Designing a nanobody against a peptidase M15A domain

A tryptophan ends the chain of this target, a peptidase M15A C-terminal domain-containing protein. It closes a short strand which, with neighbouring loops and a helix, forms the site studied here. All structures and binding outcomes that follow come from computation rather than measurement.

Target sequence: MHYTEARWSGKWPNFTPKEIACKCCGEIVVDEEGMDALQRLRDMWGEPLVINSGHRCFRHNKEVGGVAHSQHLTLAFDVRMPKERHEAFIKLARKCGFRGIGHWDYENFVHLDMGPEREW

Starting nanobody: QVQLVETGGGLVQTGGSLRLSCKASGRTSRLAAMGWFRQAPGKERDFVAKINLRRGRTTYADSVKGRFTISRDNASNMVYLLMNNLKPEDTAVYYCAADRVYYFDDNSESLYDYWGQGTQVTVSS

The predicted pose of the binder on its target:
Amino acid sequence: MHYTEARWSGKWPNFTPKEIACKCCGEIVVDEEGMDALQRLRDMWGEPLVINSGHRCFRHNKEVGGVAHSQHLTLAFDVRMPKERHEAFIKLARKCGFRGIGHWDYENFVHLDMGPEREW
Amino acid sequence: QVQLVETGGGLVQTGGSLRLSCKASGRTSRLAAMGWFRQAPGKERDFVAKINLRRGRTTYADSVKGRFTISRDNASNMVYLLMNNLKPEDTAVYYCAADRVYYFDDNSESLYDYWGQGTQVTVSS
């Protein structure tokens, strides 16, 4: 769902539309279920979350080697997180409603999305 | 690119046991799931068992629960299916499958990118 100011207004106080915008073109796509889960996770984690990647437009997703059905084509979050903190973080992320979690092969971030319940 | 090769199939009497092996080779470090499916003549391919290669969790089809055991040896890139108390209805071609993603609560064959050639298991009366 594409961004509108009415959809964002007051709903997610710790995040801005720019933080989830496509890094190549600035396109903003909002998934309210995903943003609600991210805000809950921020609240429970208790520390600021650095979003390395949110929405990717089709062109940018292809350029960075993303798969054709990437959840980033709507909205997913690559959240900066050192490896030693992954297990604690993903436990909370699942509690907050994230279903797709990728972290095993990553050293410095965790991927979170609202797609099918799966782990990689 | 991942290749899967099944071994251990054959002819066995009702009530007997057999152990299937699946060796994964190629770019196996990213594999997160492996499992077994089977296809009897004229039937669709059915889920048998799967294992989470990272966490070790196992899942079984109801028809084999308590009789079959899936296990792994990550050092050798091997997955095994120990089949005890075999019945004629277990006769099928057994396929090893693998994927880079482990799905919870979904055993569909469409979730697996890599497949072996299959090995025949025949259970005689």

Residues are numbered sequentially along each chain, without an antibody numbering scheme. The binder's CDR3 loop runs along the target's Pro116 to Trp120, while CDR2 faces the target's Trp104, Asp105, Glu87 and Glu119. Each round makes replacements in the incumbent, the best design so far, and is judged against it.

Q: In CDR3, the binder's Val101 rests against the target's Arg118 and Trp120. What does V101A do?

A: The score is essentially unchanged, and the incumbent stays. Alanine still reaches Arg118 but no longer Trp120, so that contact seems to contribute little.

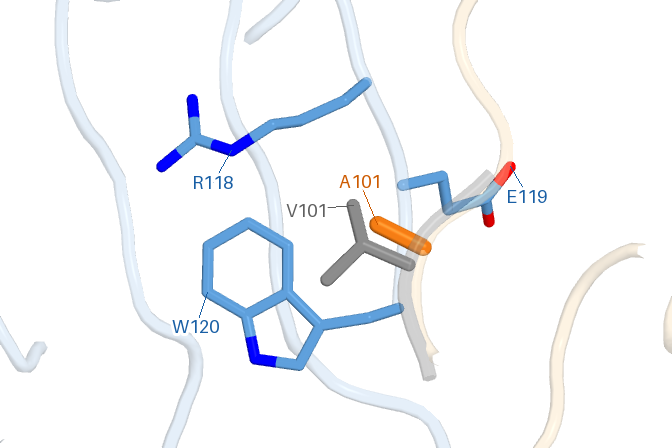
V101A near the target's Arg118, Glu119 and Trp120, with the old side chain gray, the new one orange and target residues blue. In every panel, a dashed line is a polar contact in that particular model; the discussion ignores those that don't recur across predictions.

Q: The binder's Arg55, in CDR2, forms salt bridges with the target's Glu87 and Glu119 and lies against Trp104 and Glu119. How does R55G fare?

A: It is predicted to destabilize the complex and is dropped. Glycine makes no lasting contact. The binder's Asn52 gains a hydrogen bond to the target's Glu119, apparently too little to make up for the lost charge pairing and packing.

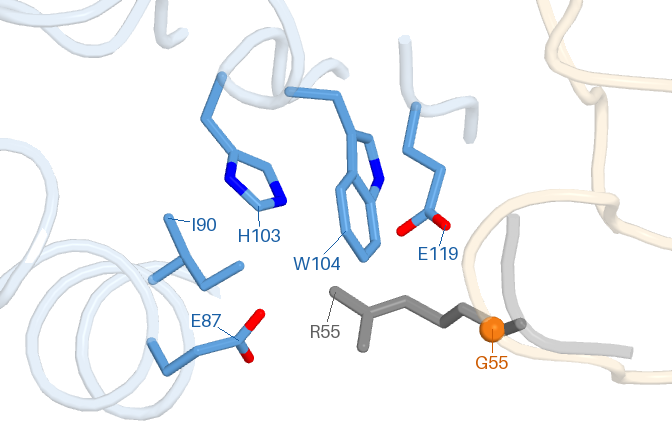
R55G with the target's Glu87, Trp104 and Glu119.

Q: The binder's Arg54 lies on the target's Trp104 and pairs with its Asp105. In CDR3, Arg100 grazes the target's Trp120, Val101 meets Arg118 and Trp120, and Phe104 covers Glu117 to Glu119, with a backbone hydrogen bond to Glu117. What follows from R54S/R100D/V101I/F104Y?

A: The variant scores far below the incumbent and has no reliable pose. Removing positive charge and adding an acid near this acidic site may be responsible, but no single replacement can be blamed.

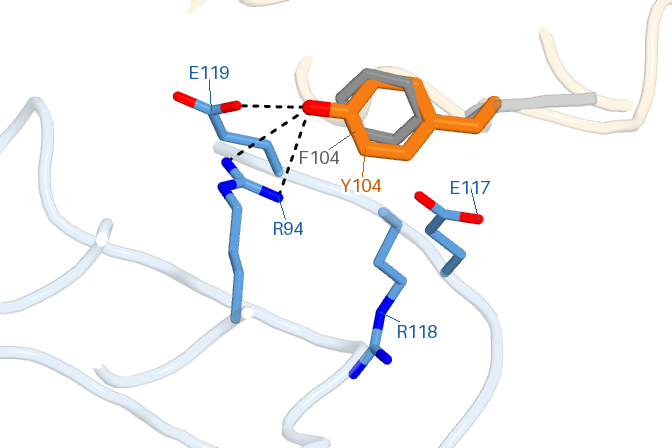
F104Y with the target's Arg94, Glu117, Arg118 and Glu119.

Q: What if R54F alone puts a ring in place of the CDR2 arginine that touches the target's Trp104 and Asp105?

A: The modelled interaction gets weaker, so arginine stays. Phenylalanine packs against the target's Trp104 and Trp120, and the binder's Asn52 hydrogen-bonds to Glu119, but the salt bridge is gone. Positive charge probably serves better here than added hydrophobic contact.

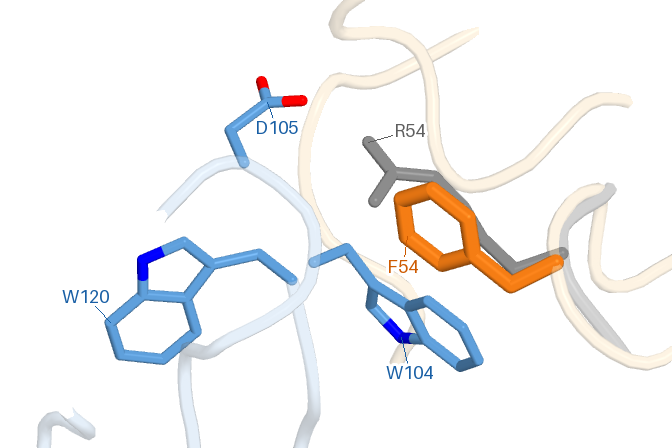
R54F with the target's Trp104, Asp105 and Trp120.

Q: The binder's own Asp105, in CDR3, sits close to the target's Glu117, which is also negative. What is the effect of D105N?

A: It is predicted to stabilize the complex and becomes the incumbent. Asparagine hydrogen-bonds to Glu117. An amide is about the size of the acid it replaces, so the gain likely comes from turning repulsion into attraction with little change in shape.

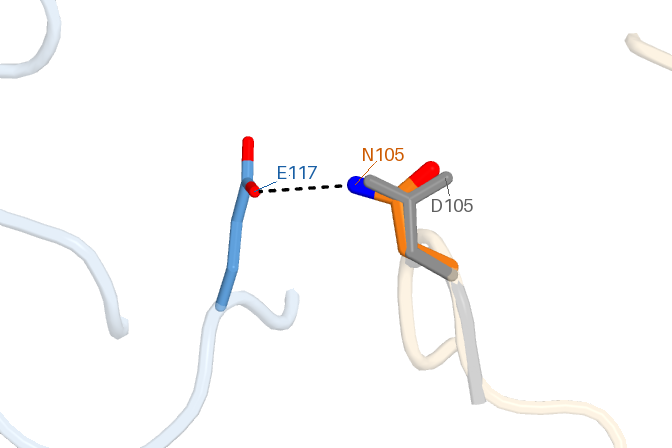
D105N in the binder beside the target's Glu117.

Q: R54M puts a flexible, uncharged side chain where the binder's Arg54 meets the target's Trp104 and Asp105. How does it compare?

A: It is inferior by the score and is set aside. Methionine touches the target's Trp104, Glu119 and Trp120 but cannot pair with Asp105. As with phenylalanine, broader packing does not seem to repay the lost charge.

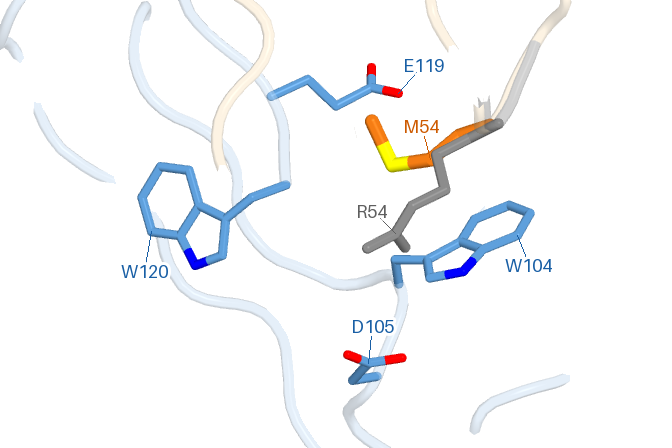
R54M with the target's Trp104, Asp105, Glu119 and Trp120.

Q: In CDR3, Arg100 brushes the target's Trp120, Tyr103 rests on Pro116 and Arg118, and Tyr102 and Phe104 make backbone hydrogen bonds to Glu119 and Glu117 respectively, with Phe104 also covering that stretch. What does R100G/Y102W/Y103P/F104L do?

A: Predicted binding is much weaker, no dependable pose emerges, and the incumbent holds. Proline restricts the backbone and could distort the segment that pairs with the target, though the other replacements may share the blame.

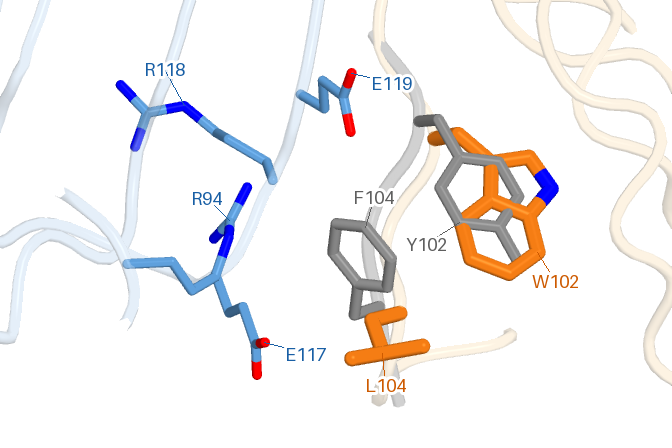
F104L and Y102W laid onto the earlier design's pose, with the target's Arg94 and Glu117 to Glu119.

Q: The binder's Phe104 lies across the target's Glu117, Arg118 and Glu119, bonded through its backbone to Glu117. What happens with F104Y alone?

A: This design is predicted to bind more tightly and takes over as the incumbent. Tyrosine keeps the backbone bond and the packing on Glu117 and Arg118, and now hydrogen-bonds to Glu119. Elsewhere, the binder's Ala32 meets the target's Trp104, and Arg55 comes near the like-charged Arg94. The added hydroxyl probably suits these polar surroundings, which suggests that F104Y was not the problem in its earlier combination.

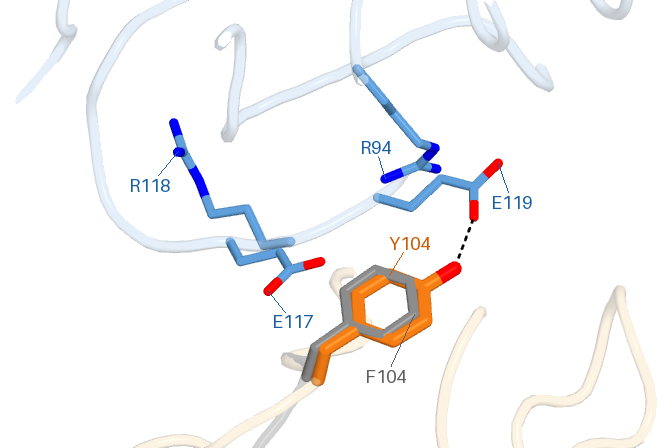
F104Y with the target's Arg94, Glu117, Arg118 and Glu119.

Q: The binder's Arg30, in CDR1, and Arg54 both pair with the target's Asp105. Arg55 pairs with Glu87 and Glu119, Arg54 and Arg55 lie on Trp104, and Tyr103 covers Pro116 and Arg118. How does R30F/R54I/R55K/Y103W fare?

A: It is far inferior by the score and is discarded. Its placement is too uncertain to read contacts from. Losing the positive charges facing the target's Asp105 is one plausible cause.

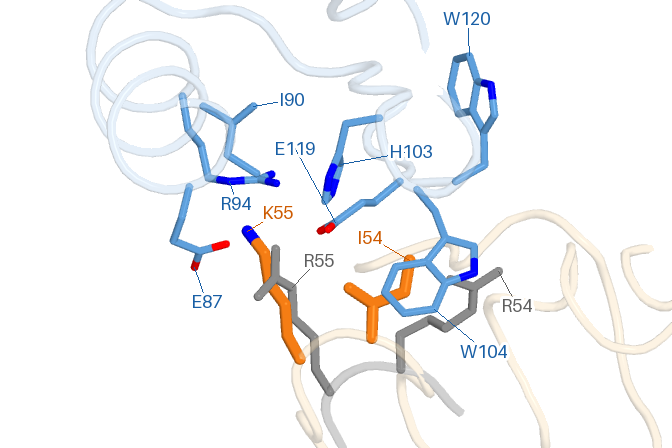
R55K and R54I with the target's Glu87, Trp104, Glu119 and Trp120.

Q: The binder's Tyr102 holds the target's Glu119 through a backbone hydrogen bond. What comes of Y102W?

A: The variant scores level with the incumbent, so tyrosine remains. Tryptophan makes the same bond. Since the contact uses the main chain, exchanging one aromatic side chain for another probably matters little.

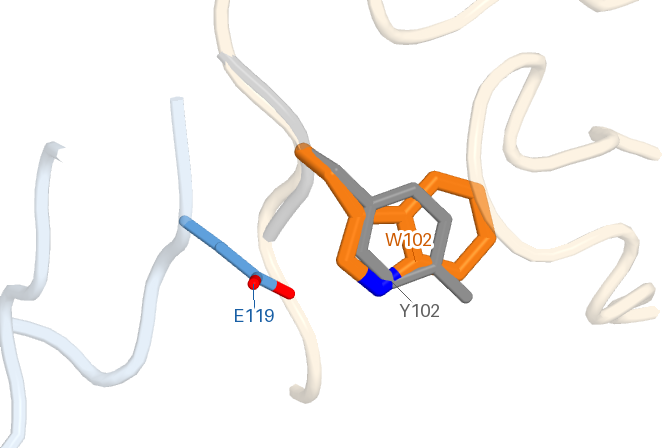
Y102W beside the target's Glu119.

Q: Next door, the binder's Tyr103 lies against the target's Pro116 and Arg118. What does Y103V do?

A: The modelled interaction gets much weaker, and the replacement is rejected. Valine only skims the target's Glu117 and Arg118, and the binder's Ala32 loses contact with Trp104. Aromatic rings pack well on proline and arginine, and valine likely lacks the reach and flat face to do so.

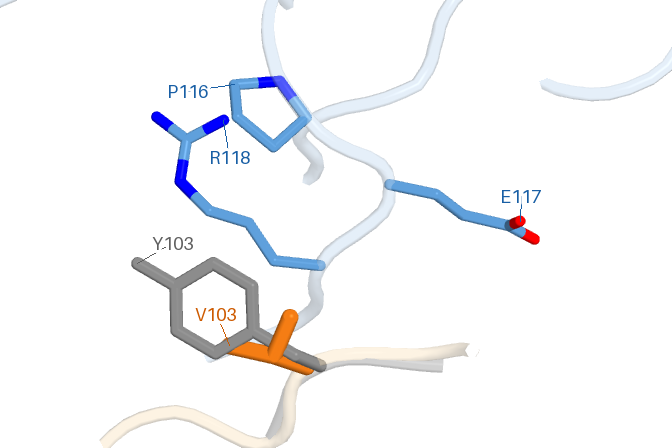
Y103V with the target's Pro116, Glu117 and Arg118.

Q: The binder's Arg55 pairs with the target's Glu87 and Glu119, Tyr103 rests on Pro116 and Arg118, Tyr104 bonds to Glu117 and Glu119, and Asn105 bonds to Glu117. What follows from R55H/Y103P/Y104N/N105E?

A: The set is predicted to destabilize the complex severely, with no trustworthy pose, and is dropped. It removes aromatic packing, gives up the arginine and returns an acid to the position facing the target's Glu117. Any of these could contribute.

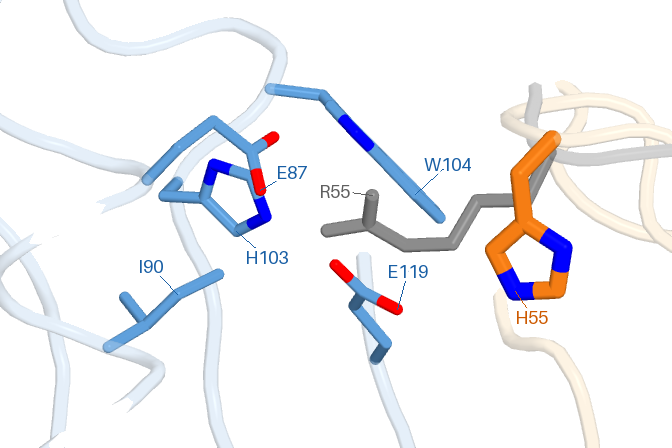
R55H laid onto the earlier design's pose, with the target's Glu87, Trp104 and Glu119.

Q: The binder's Ala32, in CDR1, touches the target's Trp104, and Arg54 meets Trp104 and Asp105. Met34 in CDR1 and Asp99 in CDR3 have no persistent target contact. How does A32I/M34A/R54K/D99A fare?

A: It scores above the incumbent and succeeds it. Isoleucine reaches the target's Trp104 and Trp120. Lysine stays on Trp104 and keeps a positive charge, though without the salt bridge to Asp105. Neither new alanine contacts the target, while the binder's Tyr104 gains a hydrogen bond to the target's Arg94. Fuller packing on the tryptophans may help, but the credit belongs to the set as a whole.

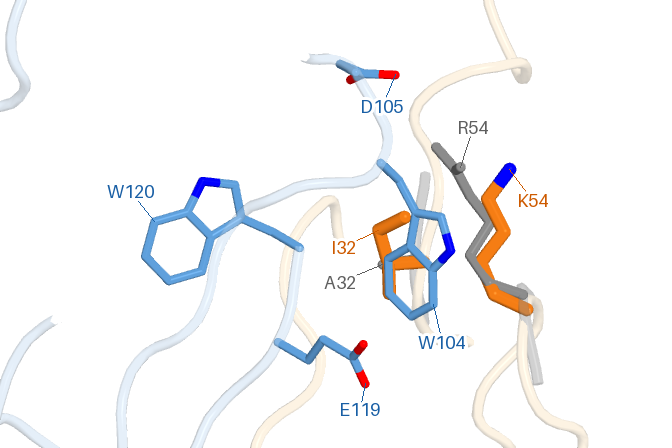
A32I and R54K with the target's Trp104, Asp105, Glu119 and Trp120.

Q: Y103Q offers a long polar side chain where the binder's Tyr103 covers the target's Pro116 and Arg118. What is the result?

A: The design is predicted to bind far more weakly, and tyrosine stays. Glutamine keeps contact with Arg118 but loses Pro116. Valine also lost Pro116, which points to the ring's contact with the proline as important.

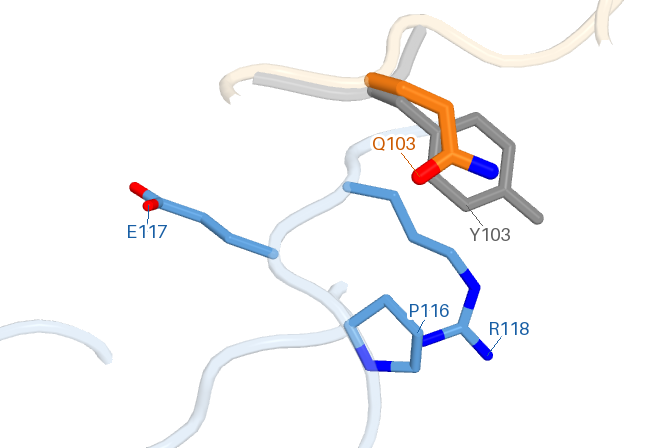
Y103Q with the target's Pro116, Glu117 and Arg118.

Q: The binder's Arg55 bridges the target's Glu87 and Glu119, lies on Trp104 and sits near Arg94. What does R55K, which keeps the charge, do?

A: It scores far below the incumbent and is not kept. Lysine remains on Trp104, paired with Glu119 and near Arg94, but the salt bridge to Glu87 disappears, as does the bond from the binder's Tyr104 to Arg94. Arginine's broad, branched tip can probably span the glutamates in a way that lysine's amine cannot.

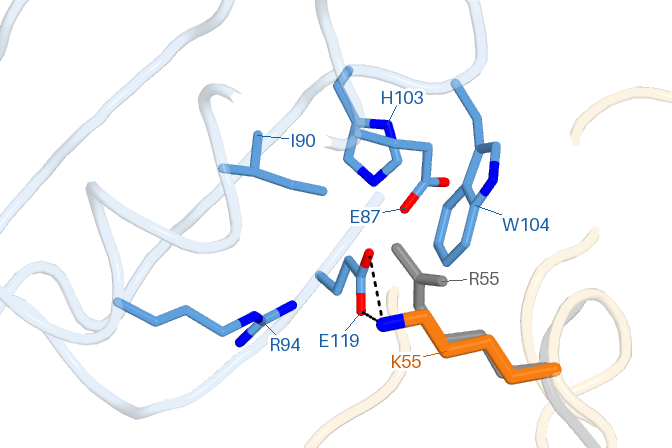
R55K with the target's Glu87, Arg94, Trp104 and Glu119.

Q: The binder's Arg30 pairs with the target's Asp105, Arg55 with Glu87 and Glu119, Tyr102 bonds to the backbone of Glu119, and Tyr104 to Arg94, Glu117 and Glu119. How does R30F/R55K/Y102V/Y104H compare?

A: The modelled interaction is far weaker, the pose is unresolved, and the incumbent stands. R55K is very costly alone and may account for this, so little can be said of the others.

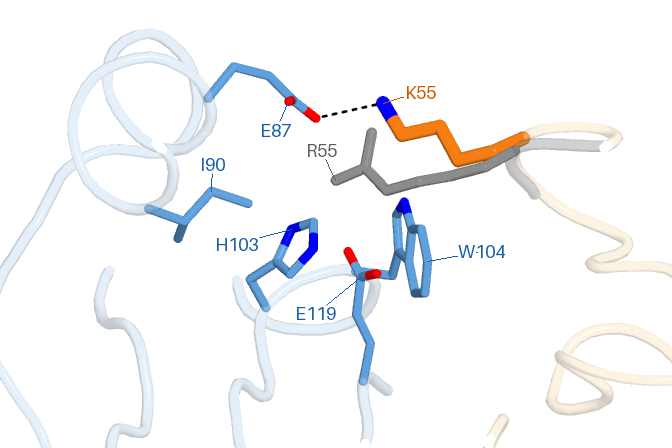
R55K with the target's Glu87, Trp104 and Glu119.

Q: The binder's Ile32 and Lys54 lie on the target's Trp104, with Ile32 also on Trp120. Tyr103 covers Pro116 and Arg118, and Tyr104 bonds to Arg94, Glu117 and Glu119. What does I32P/K54Q/Y103Q/Y104F do?

A: It is far inferior by the score, lacks a credible pose and is dropped. It includes Y103Q, already damaging alone, and removes the hydroxyl of the binder's Tyr104, so several causes are possible.

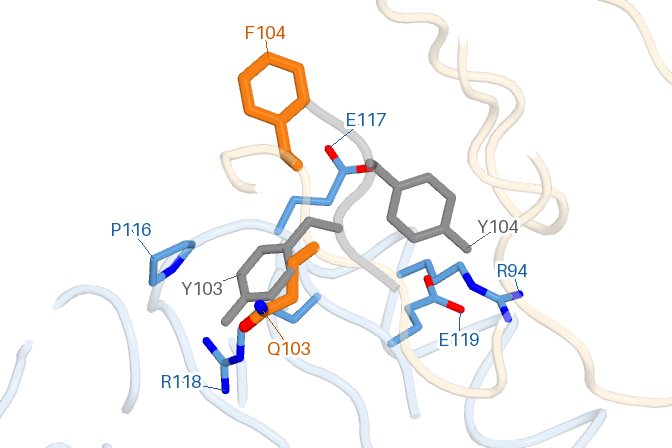
Y104F and Y103Q with the target's Arg94 and Pro116 to Glu119.

The best design overall carries A32I/M34A/R54K/D99A/F104Y/D105N. It scores far above the starting nanobody, and its interface is predicted with confidence.

Final nanobody: QVQLVETGGGLVQTGGSLRLSCKASGRTSRLIAAGWFRQAPGKERDFVAKINLKRGRTTYADSVKGRFTISRDNASNMVYLLMNNLKPEDTAVYYCAAARVYYYNDNSESLYDYWGQGTQVTVSS

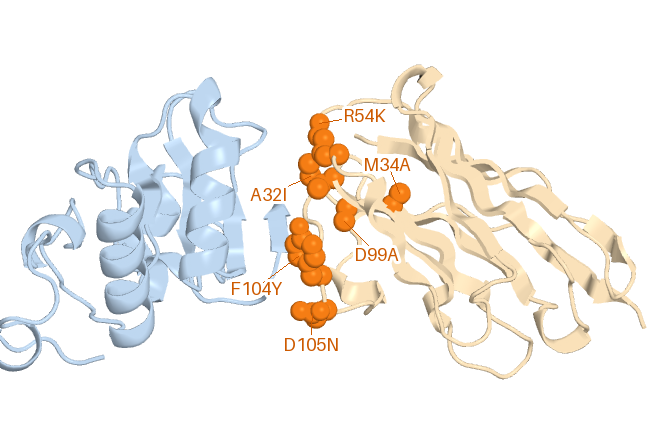
The whole final complex, with the target pale blue, the binder pale orange and side chains that differ from the start as orange spheres.

The predictions favor a binder whose CDR3 backbone pairs with the target's Glu117 and Glu119. Along that segment they favor tyrosine at binder position 103 to cover the target's Pro116 and Arg118, tyrosine at 104 to hydrogen-bond with Glu119 and Arg94, and a neutral amide at 105 beside Glu117. Binder position 101 tolerates alanine, and 102 tolerates tryptophan.

In CDR2, they favor arginine at 55 to span the target's Glu87 and Glu119, and a positive side chain at 54 against Trp104. In CDR1, the best design has Arg30 paired with the target's Asp105 and Ile32 on the tryptophans, though neither is tested alone. The predictions argue against an acid facing the target's Glu117, a hydrophobic replacement at binder position 54, glycine or even lysine at 55, and giving up the ring at 103.